Interviewer: The target is a Nudix hydrolase domain-containing protein, and the starting design is a 64-residue minibinder.

Target: MYPRAKAFGIAIHHGRLLVQEYHTGDETYYRPLGGSIELGEKSAHTVIREFQEELHTEVEITNYLGCLENIFHLDGEIGHEIIQLYSLRLLDTSLYEMEKMNIQDEQTVSYAKWIPITAFIQKEKVLYPDGILNYIQKKKDEIL

Starting design: NEEDDEGLDIYEKMARKIKRAQEKGELKELWESYRADPEQKNGFLQFLLMNPDEYRSVIKELFQ

Here is the predicted structure of the unmutated complex.
């Protein structure tokens, strides 16, 4: 039994975070783009690969934000994920002008959107994984 | 079978539980059972949304 290894890319534009949006009934949930680290793959390359697969864009990794240890409970069991976080810039700059972007796969199950970071900070919108805002806010403080 | 679940982690156990619920047409009932408890709801959402490629059909059925 081992933790799962993941990597996510953090794209920020005009105070908005690029996230996948998921609806169920009247509830809505968000996560950044990224995925599982494959065997033999460095985590920065995971992010580059996932953005190419999902949005058909090349990216420039701008910073390593840290490692988020996501631990959660379900059915009396422990979920455990080691998540490498990177900030990045989209090279397909048309994506910065889009309100809603299709996530590319065989069957579209969600859309990518630019959501104000303040909506997550104020808990108006729910962002997964737990604790990711600490890494996003830390970068904001370093800039200011 | 209980012996088959021994030594499985949450990811393996949940994969079996979701598969059984999907086969019985009870996937929405499973989701509703987790929604009733904030910790279970959070755990299920993290489990599912962090593994979307593995659960595309589940996400499509539960999330439109």
């Amino acid at each position: 039994m081992y933790p799962r290894a993941k990597a996510f890319g953090i794209a920020i534009h005009h105070g908005r975070l690029l996230v996948q949006e998921y609806h169920t009934g009247d509830e809505t949930y968000y996560r950044p783009l990224g995925g599982s680290i494959e065997l033999g793959e460095k985590s920065a390359h995971t992010v580059i690969r996932e953005f190419q697969e999902e949005l058909h864009t090349e990216v420039e990794i701008t910073n390593y934000l840290g490692c988020l240890e996501n631990i959660f409970h379900l059915d009396g069991e422990i979920g455990h994920e080691i998540i490498q976080l990177y900030s990045l810039r989209l090279l397909d700059t048309s994506l910065y002008e889009m309100e809603k972007m299709n996530i590319q796969d065989e069957q579209t199950v969600s859309y990518a959107k630019w959501i104000p970071i303040t909506a997550f900070i104020q808990k108006e919108k729910v962002l997964y994984p737990d604790g990711i805002l600490n890494y996003i806010q830390k970068k904001k403080d370093e800039i200011l | 079978n209980e012996e088959d679940d021994e030594g499985l982690d949450i990811y393996e156990k949940m994969a079996r539980k979701i598969k059984r619920a999907q086969e019985k047409g009870e996937l929405k009932e499973l989701w509703e059972s987790y929604r009733a408890d904030p910790e279970q709801k959070n755990g299920f959402l993290q489990f599912l949304l962090m593994n979307p490629d593995e659960y595309r059909s589940v996400i499509k059925e539960l999330f439109q």

How does the binder sit?

Designer: Its four helices meet a surface made mostly of strands. Helix 3 runs across the target's Tyr29, Phe72 and Tyr128, while helix 1 lies against the stretch from Leu74 to Glu81. Helix 2 reaches the target's Glu27 and Asp75, and the binder's tail rests along Tyr22 to Thr24. All structures and effects on binding here are computed, not measured, and reflect how a structure prediction model scores the interface.

Interviewer: What do the binder mutations Asn42Ala and Gln46Asn do?

Designer: They are predicted to be harmful. In helix 3, Ala42 gives up hydrogen bonds to the target's Tyr128 and Asp130. Asn46, a carbon shorter than glutamine, still bonds to the target's Asn70 but no longer to Asp130. Leaving that aspartate without these partners may be the cost.

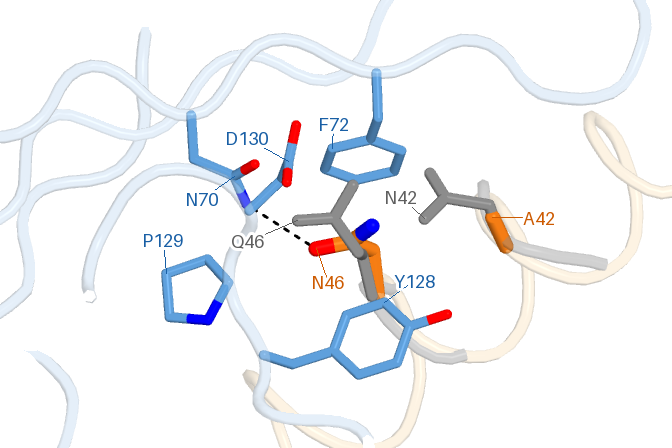
Gln46Asn and Asn42Ala near the target's Asn70, Tyr128 and Asp130, with old side chains gray, new ones orange and target residues blue. The close-ups each come from a single predicted structure, whose polar contacts are dashed; some don't hold up in repeat predictions, and the text doesn't count them.

Interviewer: And Tyr11Gln with Glu39Tyr?

Designer: Predicted binding is about the same. In helix 1, Gln11 still touches the target's Arg4 but loses the hydrogen bonds to Glu81 and the His80 backbone. Tyr39 only grazes the target's His73. The contacts don't explain why these losses are tolerated.

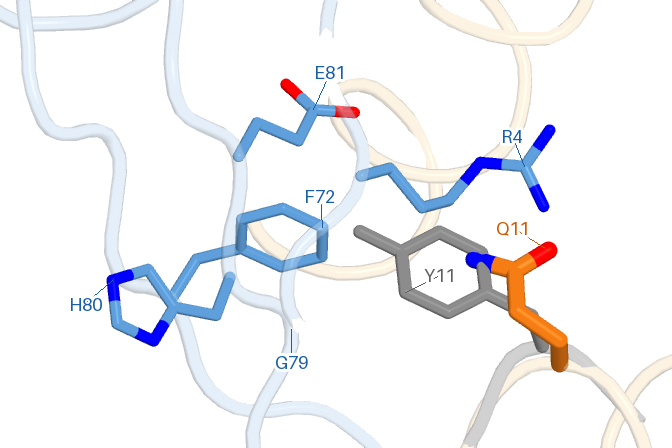
Tyr11Gln beside the target's Arg4, His80 and Glu81.

Interviewer: What about Ile10Phe with Glu29Lys?

Designer: This candidate is superior by the score and becomes the best design so far. Phe10 keeps isoleucine's contacts with the target's Leu74, Glu77, Ile78 and Gly79, and its longer, flat side chain also reaches Phe72. Position 29, in helix 2, has no lasting target contact either way, so I suspect the added hydrophobic packing, though the mutations come together.

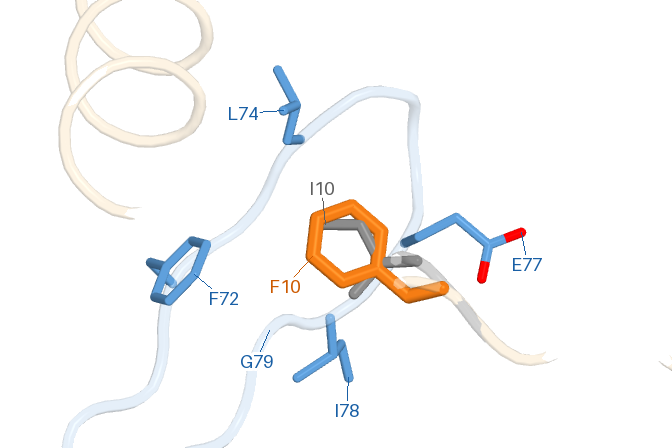
Ile10Phe among the target's Phe72, Leu74 and Ile78.

Interviewer: How do Gln46Ala and Leu49Phe fare on that design?

Designer: Predicted binding is weaker. Ala46 still touches the target's Phe72 but has no amide to bond with Asn70 and Asp130. Phe49, further along helix 3, adds contact with the target's Thr24, while the binder's Leu62 loses its backbone hydrogen bond there. Either mutation could be responsible.

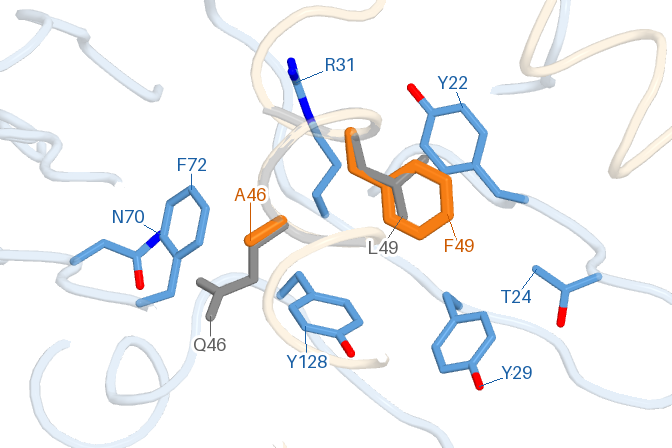
Leu49Phe and Gln46Ala with the target's Tyr22, Thr24, Asn70 and Phe72.

Interviewer: What happens with Arg56Asn and Phe63Arg?

Designer: The pair is predicted to be harmless, with no real gain. Asn56, in helix 4, leaves the target's Asp105. In the tail, Arg63 keeps only the target's His23, dropping Tyr22, Thr24 and Tyr29. New contacts may compensate, including a salt bridge from the binder's Arg35 to the target's Asp26.

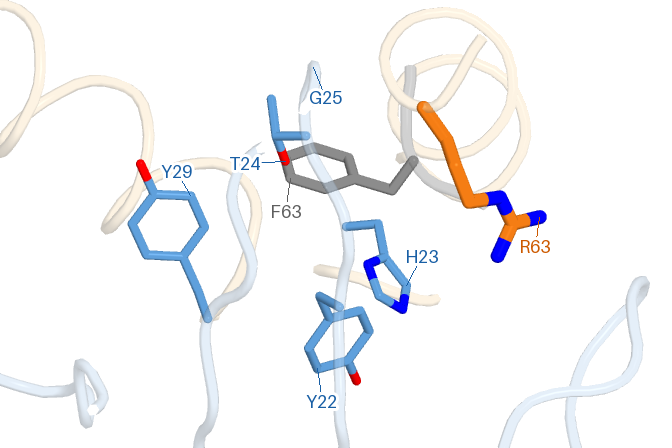
Phe63Arg beside the target's Tyr22, His23, Thr24 and Tyr29.

Interviewer: And Gln40Ser with Arg56Phe?

Designer: They are level with the best design so far by the score. Ser40, in helix 3, hardly reaches the target's Leu74 and loses the hydrogen bond to the Asp75 backbone. Phe56 trades the target's Asp105 for Gln104 and Val109. Either both positions are tolerant or the effects cancel.

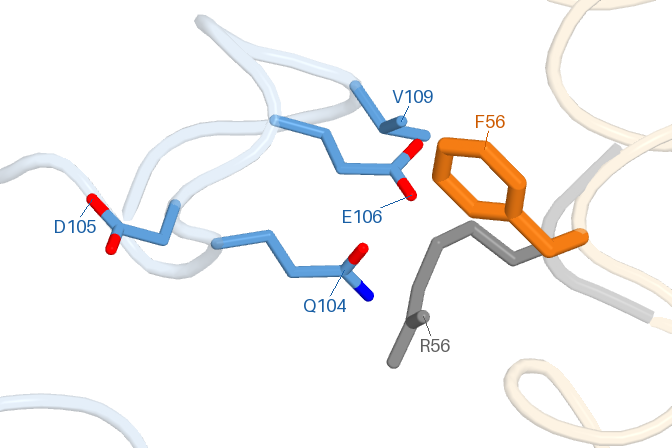
Arg56Phe near the target's Gln104, Asp105 and Val109.

Interviewer: What comes of Tyr11Leu with Asp53Gly?

Designer: This candidate is inferior by the score. Leu11 touches the target's Tyr2 and Arg4 but cannot hydrogen-bond to His80 or Glu81. Gly53 removes a charge close to the target's Glu50 and Glu54, which should ease repulsion, but glycine can destabilize helix 4. Since Gln11 loses the same bonds without penalty, their loss alone is a poor explanation.

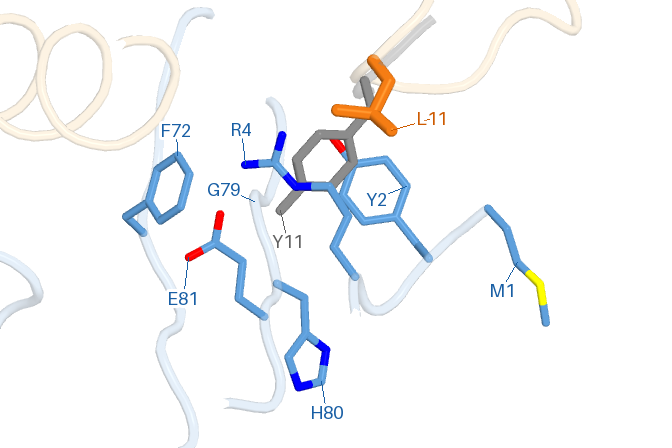
Tyr11Leu with the target's Tyr2, Arg4, His80 and Glu81.

Interviewer: How about Phe10Leu and Leu45Ala?

Designer: Predicted binding hardly changes. Leu10 loses the target's Gly79 but still reaches Phe72, which suggests an aromatic ring is not essential. Ala45, in helix 3, keeps the target's Tyr128 and lets go of Tyr29, so a small side chain seems acceptable there.

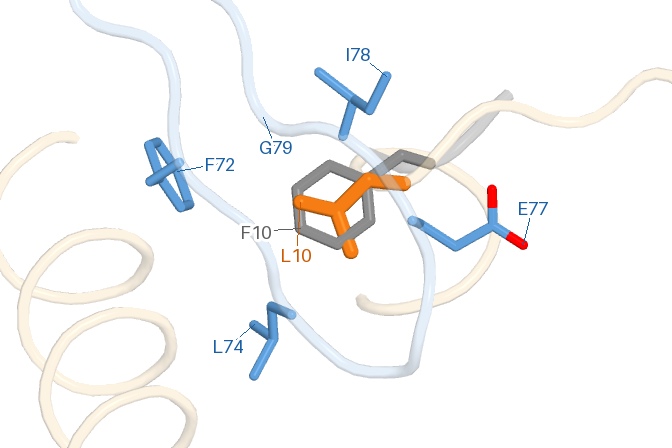
Phe10Leu against the target's Phe72, Leu74 and Gly79.

Interviewer: And if Phe10Leu comes with Lys13Gln?

Designer: That combination is predicted to be harmless, and it is not kept either. Leu10 again reaches the target's Phe72. One helical turn away, Gln13 replaces a salt bridge to the target's Glu77 with a hydrogen bond and packing, so a neutral polar partner appears sufficient.

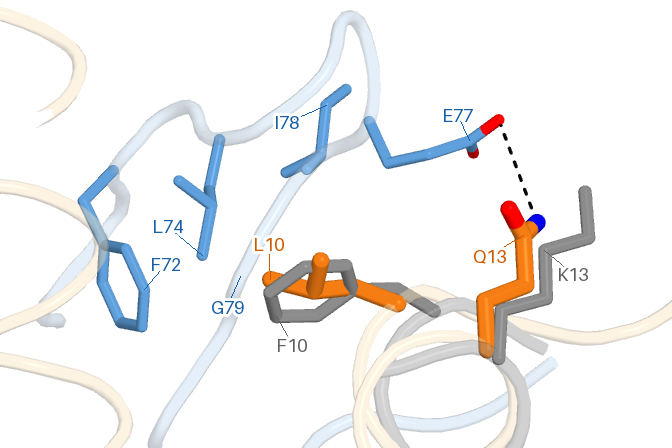
Phe10Leu and Lys13Gln near the target's Phe72, Leu74 and Glu77.

Interviewer: What do Gln40Phe and Lys60Leu do?

Designer: Together they make predicted binding weaker. Phe40 stays against the target's Leu74 but cannot bond to the Asp75 backbone. Ser40 also lacks that bond, so bulk is the likelier problem at this position. In helix 4, Lys60 only brushes the target's Gln107, whereas Leu60 settles on Val109, and the tail loses its backbone bond to His23. That shift could also contribute.

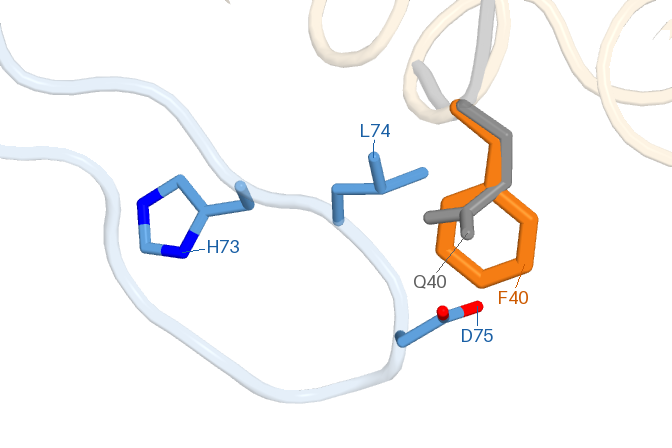
Gln40Phe beside the target's His73, Leu74 and Asp75.

Interviewer: And Leu45Phe with Lys60Tyr?

Designer: They are predicted to be harmful. Phe45 adds the target's Thr24 to its contacts with Tyr29 and Tyr128, and Tyr60 meets Val109. However, the binder's Arg35, Lys41 and Asn42 lose polar links to the target's Glu27, Tyr29 and Asp130, respectively. The extra bulk may push those partners apart.

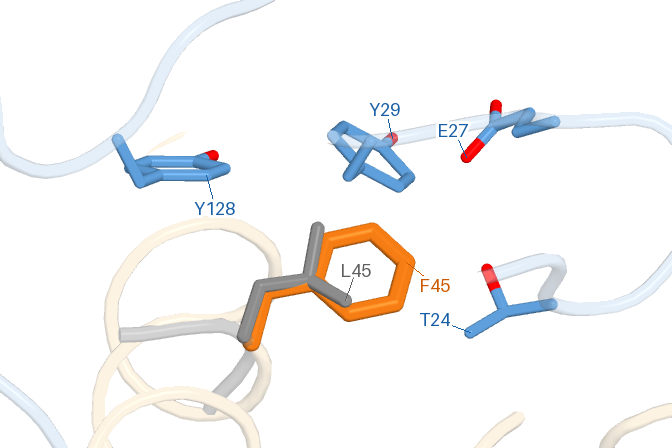
Leu45Phe among the target's Thr24, Glu27, Tyr29 and Tyr128.

Interviewer: What about Gln46Ile and Met50Val?

Designer: By the score, the candidate is inferior. Ile46 keeps the packing against the target's Phe72 and Tyr128 but cannot hydrogen-bond to Asn70 or Asp130. The shorter Val50 loses the target's Pro129 and a backbone bond to Lys6. Both residues branch close to the backbone, which suits a helix less well, so there are several possible causes.

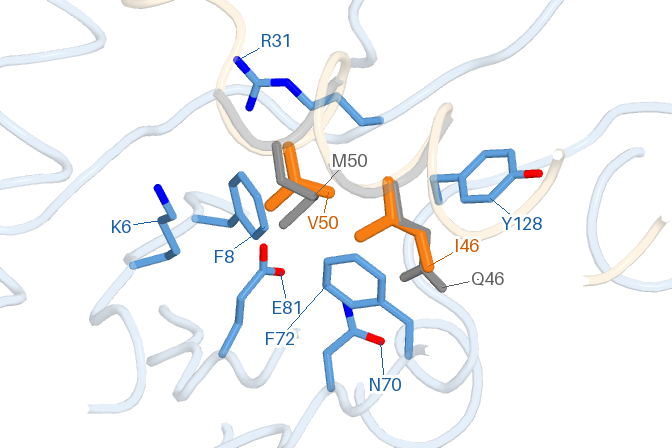
Met50Val and Gln46Ile with the target's Lys6, Phe8, Asn70 and Phe72.

Interviewer: How do Phe44Glu and Leu45Phe compare?

Designer: Predicted binding is far weaker. Glu44 all but loses the target's Leu74, putting a charge where helix 3 had a hydrophobic ring. Phe45 again extends to the target's Thr24. This drop is larger than with Leu45Phe and Lys60Tyr, which points toward Glu44 without isolating it.

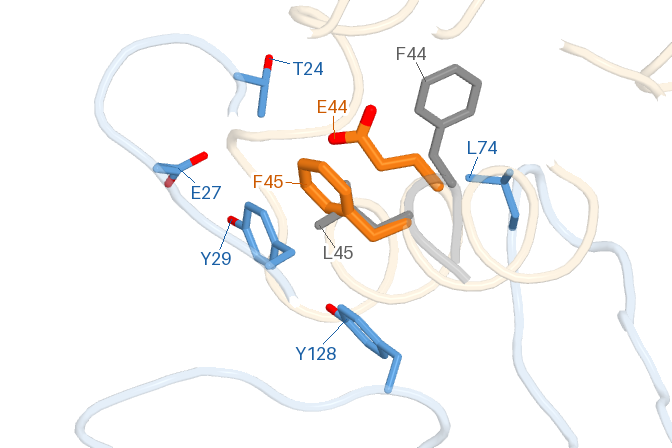
Leu45Phe and Phe44Glu near the target's Thr24, Tyr29 and Leu74.

Interviewer: And Pro52Leu with Lys60Ser?

Designer: Those mutations are predicted to be harmless but no improvement. Leu52, in helix 4, keeps the target's Arg31 and adds Tyr22. Ser60, like lysine, just skims the target's Gln107, so this edge position seems not to need a charge.

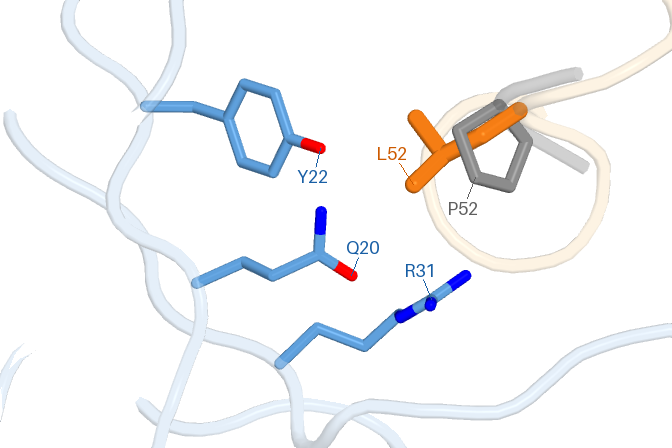
Pro52Leu beside the target's Tyr22 and Arg31.

Interviewer: What happens with Phe10Ile and Lys60Phe?

Designer: The result is inferior by the score. Going back to Ile10 loses the target's Phe72, which both phenylalanine and leucine reach. Phe60 lies against the target's Gln107 and Thr108. Every candidate with a large hydrophobic residue at 60 has fallen behind, so that mutation is suspect too.

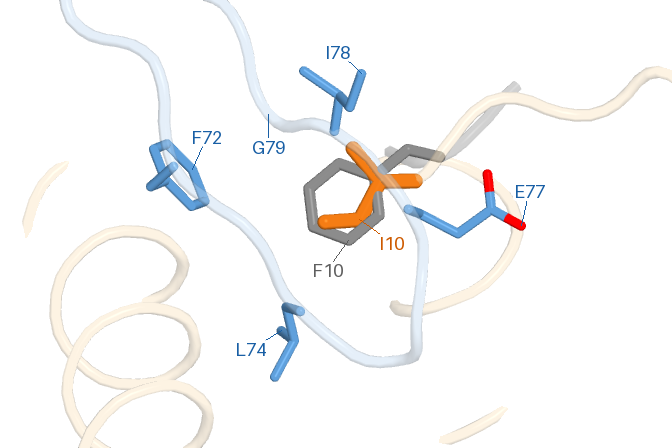
Phe10Ile with the target's Phe72, Leu74 and Ile78.

Interviewer: How about Asp9Ala with Phe44Tyr?

Designer: This pair is predicted to be harmful. Ala9, in the loop before helix 1, keeps the target's Met1 but loses the salt bridge to Arg4. Tyr44 still rests on the target's Leu74, though its hydroxyl may be awkward in hydrophobic surroundings. The contacts cannot separate these explanations.

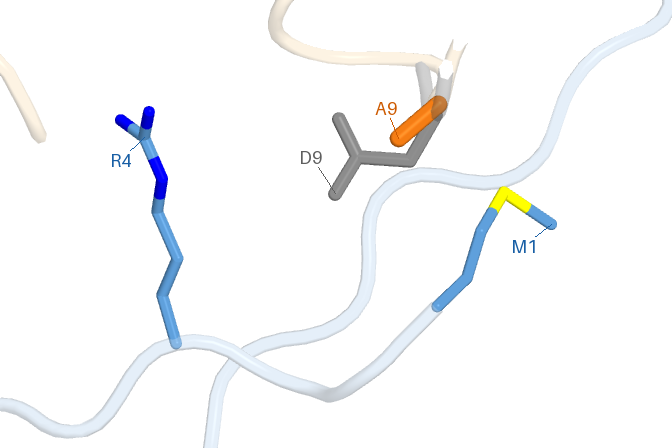
Asp9Ala beside the target's Met1 and Arg4.

Interviewer: And Phe47Leu with Ile59Gln?

Designer: Predicted binding is stronger, and both mutations are kept. Yet Leu47, in helix 3, largely withdraws from the target's Phe72, as Gln59, in helix 4, does from Tyr22. The gains lie elsewhere: the binder's Met14, Met50 and Asn51 pick up the target's Asp75, Ile83 and Arg4, respectively. The binder may seat better, although its own Asp9 loses the salt bridge to Arg4, which suggests that bridge is dispensable.

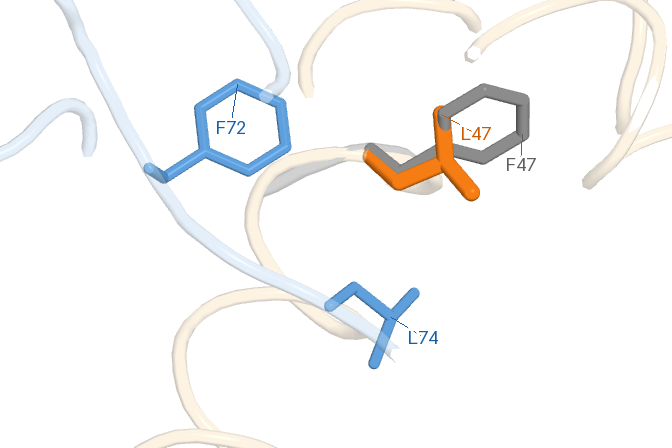
Phe47Leu near the target's Phe72 and Leu74.

Interviewer: Which design is best overall?

Designer: The one carrying Ile10Phe, Glu29Lys, Phe47Leu and Ile59Gln. It is far superior to the start by the score, and its interface is predicted with confidence.

Final design: NEEDDEGLDFYEKMARKIKRAQEKGELKKLWESYRADPEQKNGFLQLLLMNPDEYRSVQKELFQ

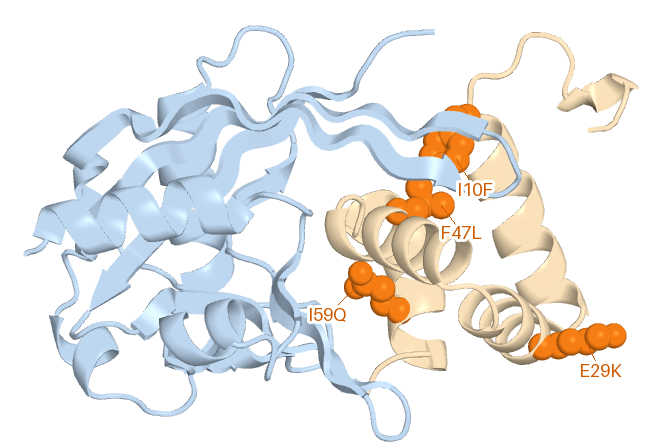
The whole final complex, with the target pale blue, the binder pale orange and side chains that differ from the start as orange spheres.

Interviewer: What does this target want from a binder?

Designer: The predictions favor hydrophobic cover for the target's Phe72 and Leu74, with phenylalanine or leucine at binder position 10 and phenylalanine at 44. They also favor glutamine at 46, long enough to bond with both Asn70 and Asp130 on the target. Every candidate that replaces it falls behind. Beside it, the best design keeps the binder's Asn42 bonded to Asp130, Leu49 against the target's Tyr22 and Tyr128, and the long, flexible Met50 reaching Phe8 and Ile83.

Around that core, the binder's Lys17, Tyr34, Arg35 and Lys41 supply charged or polar partners for the target's acidic Asp75 and Glu27. Binder positions 13, 52, 56 and 63 look more forgiving.

Because the mutations come in pairs, the cautions are inferences. The predictions lean against glutamate or tyrosine at 44, phenylalanine at 40 or 45, and large hydrophobic residues at 60. Extra contact is not reliably rewarded, and the best design has a smaller leucine at 47 and a polar glutamine at 59.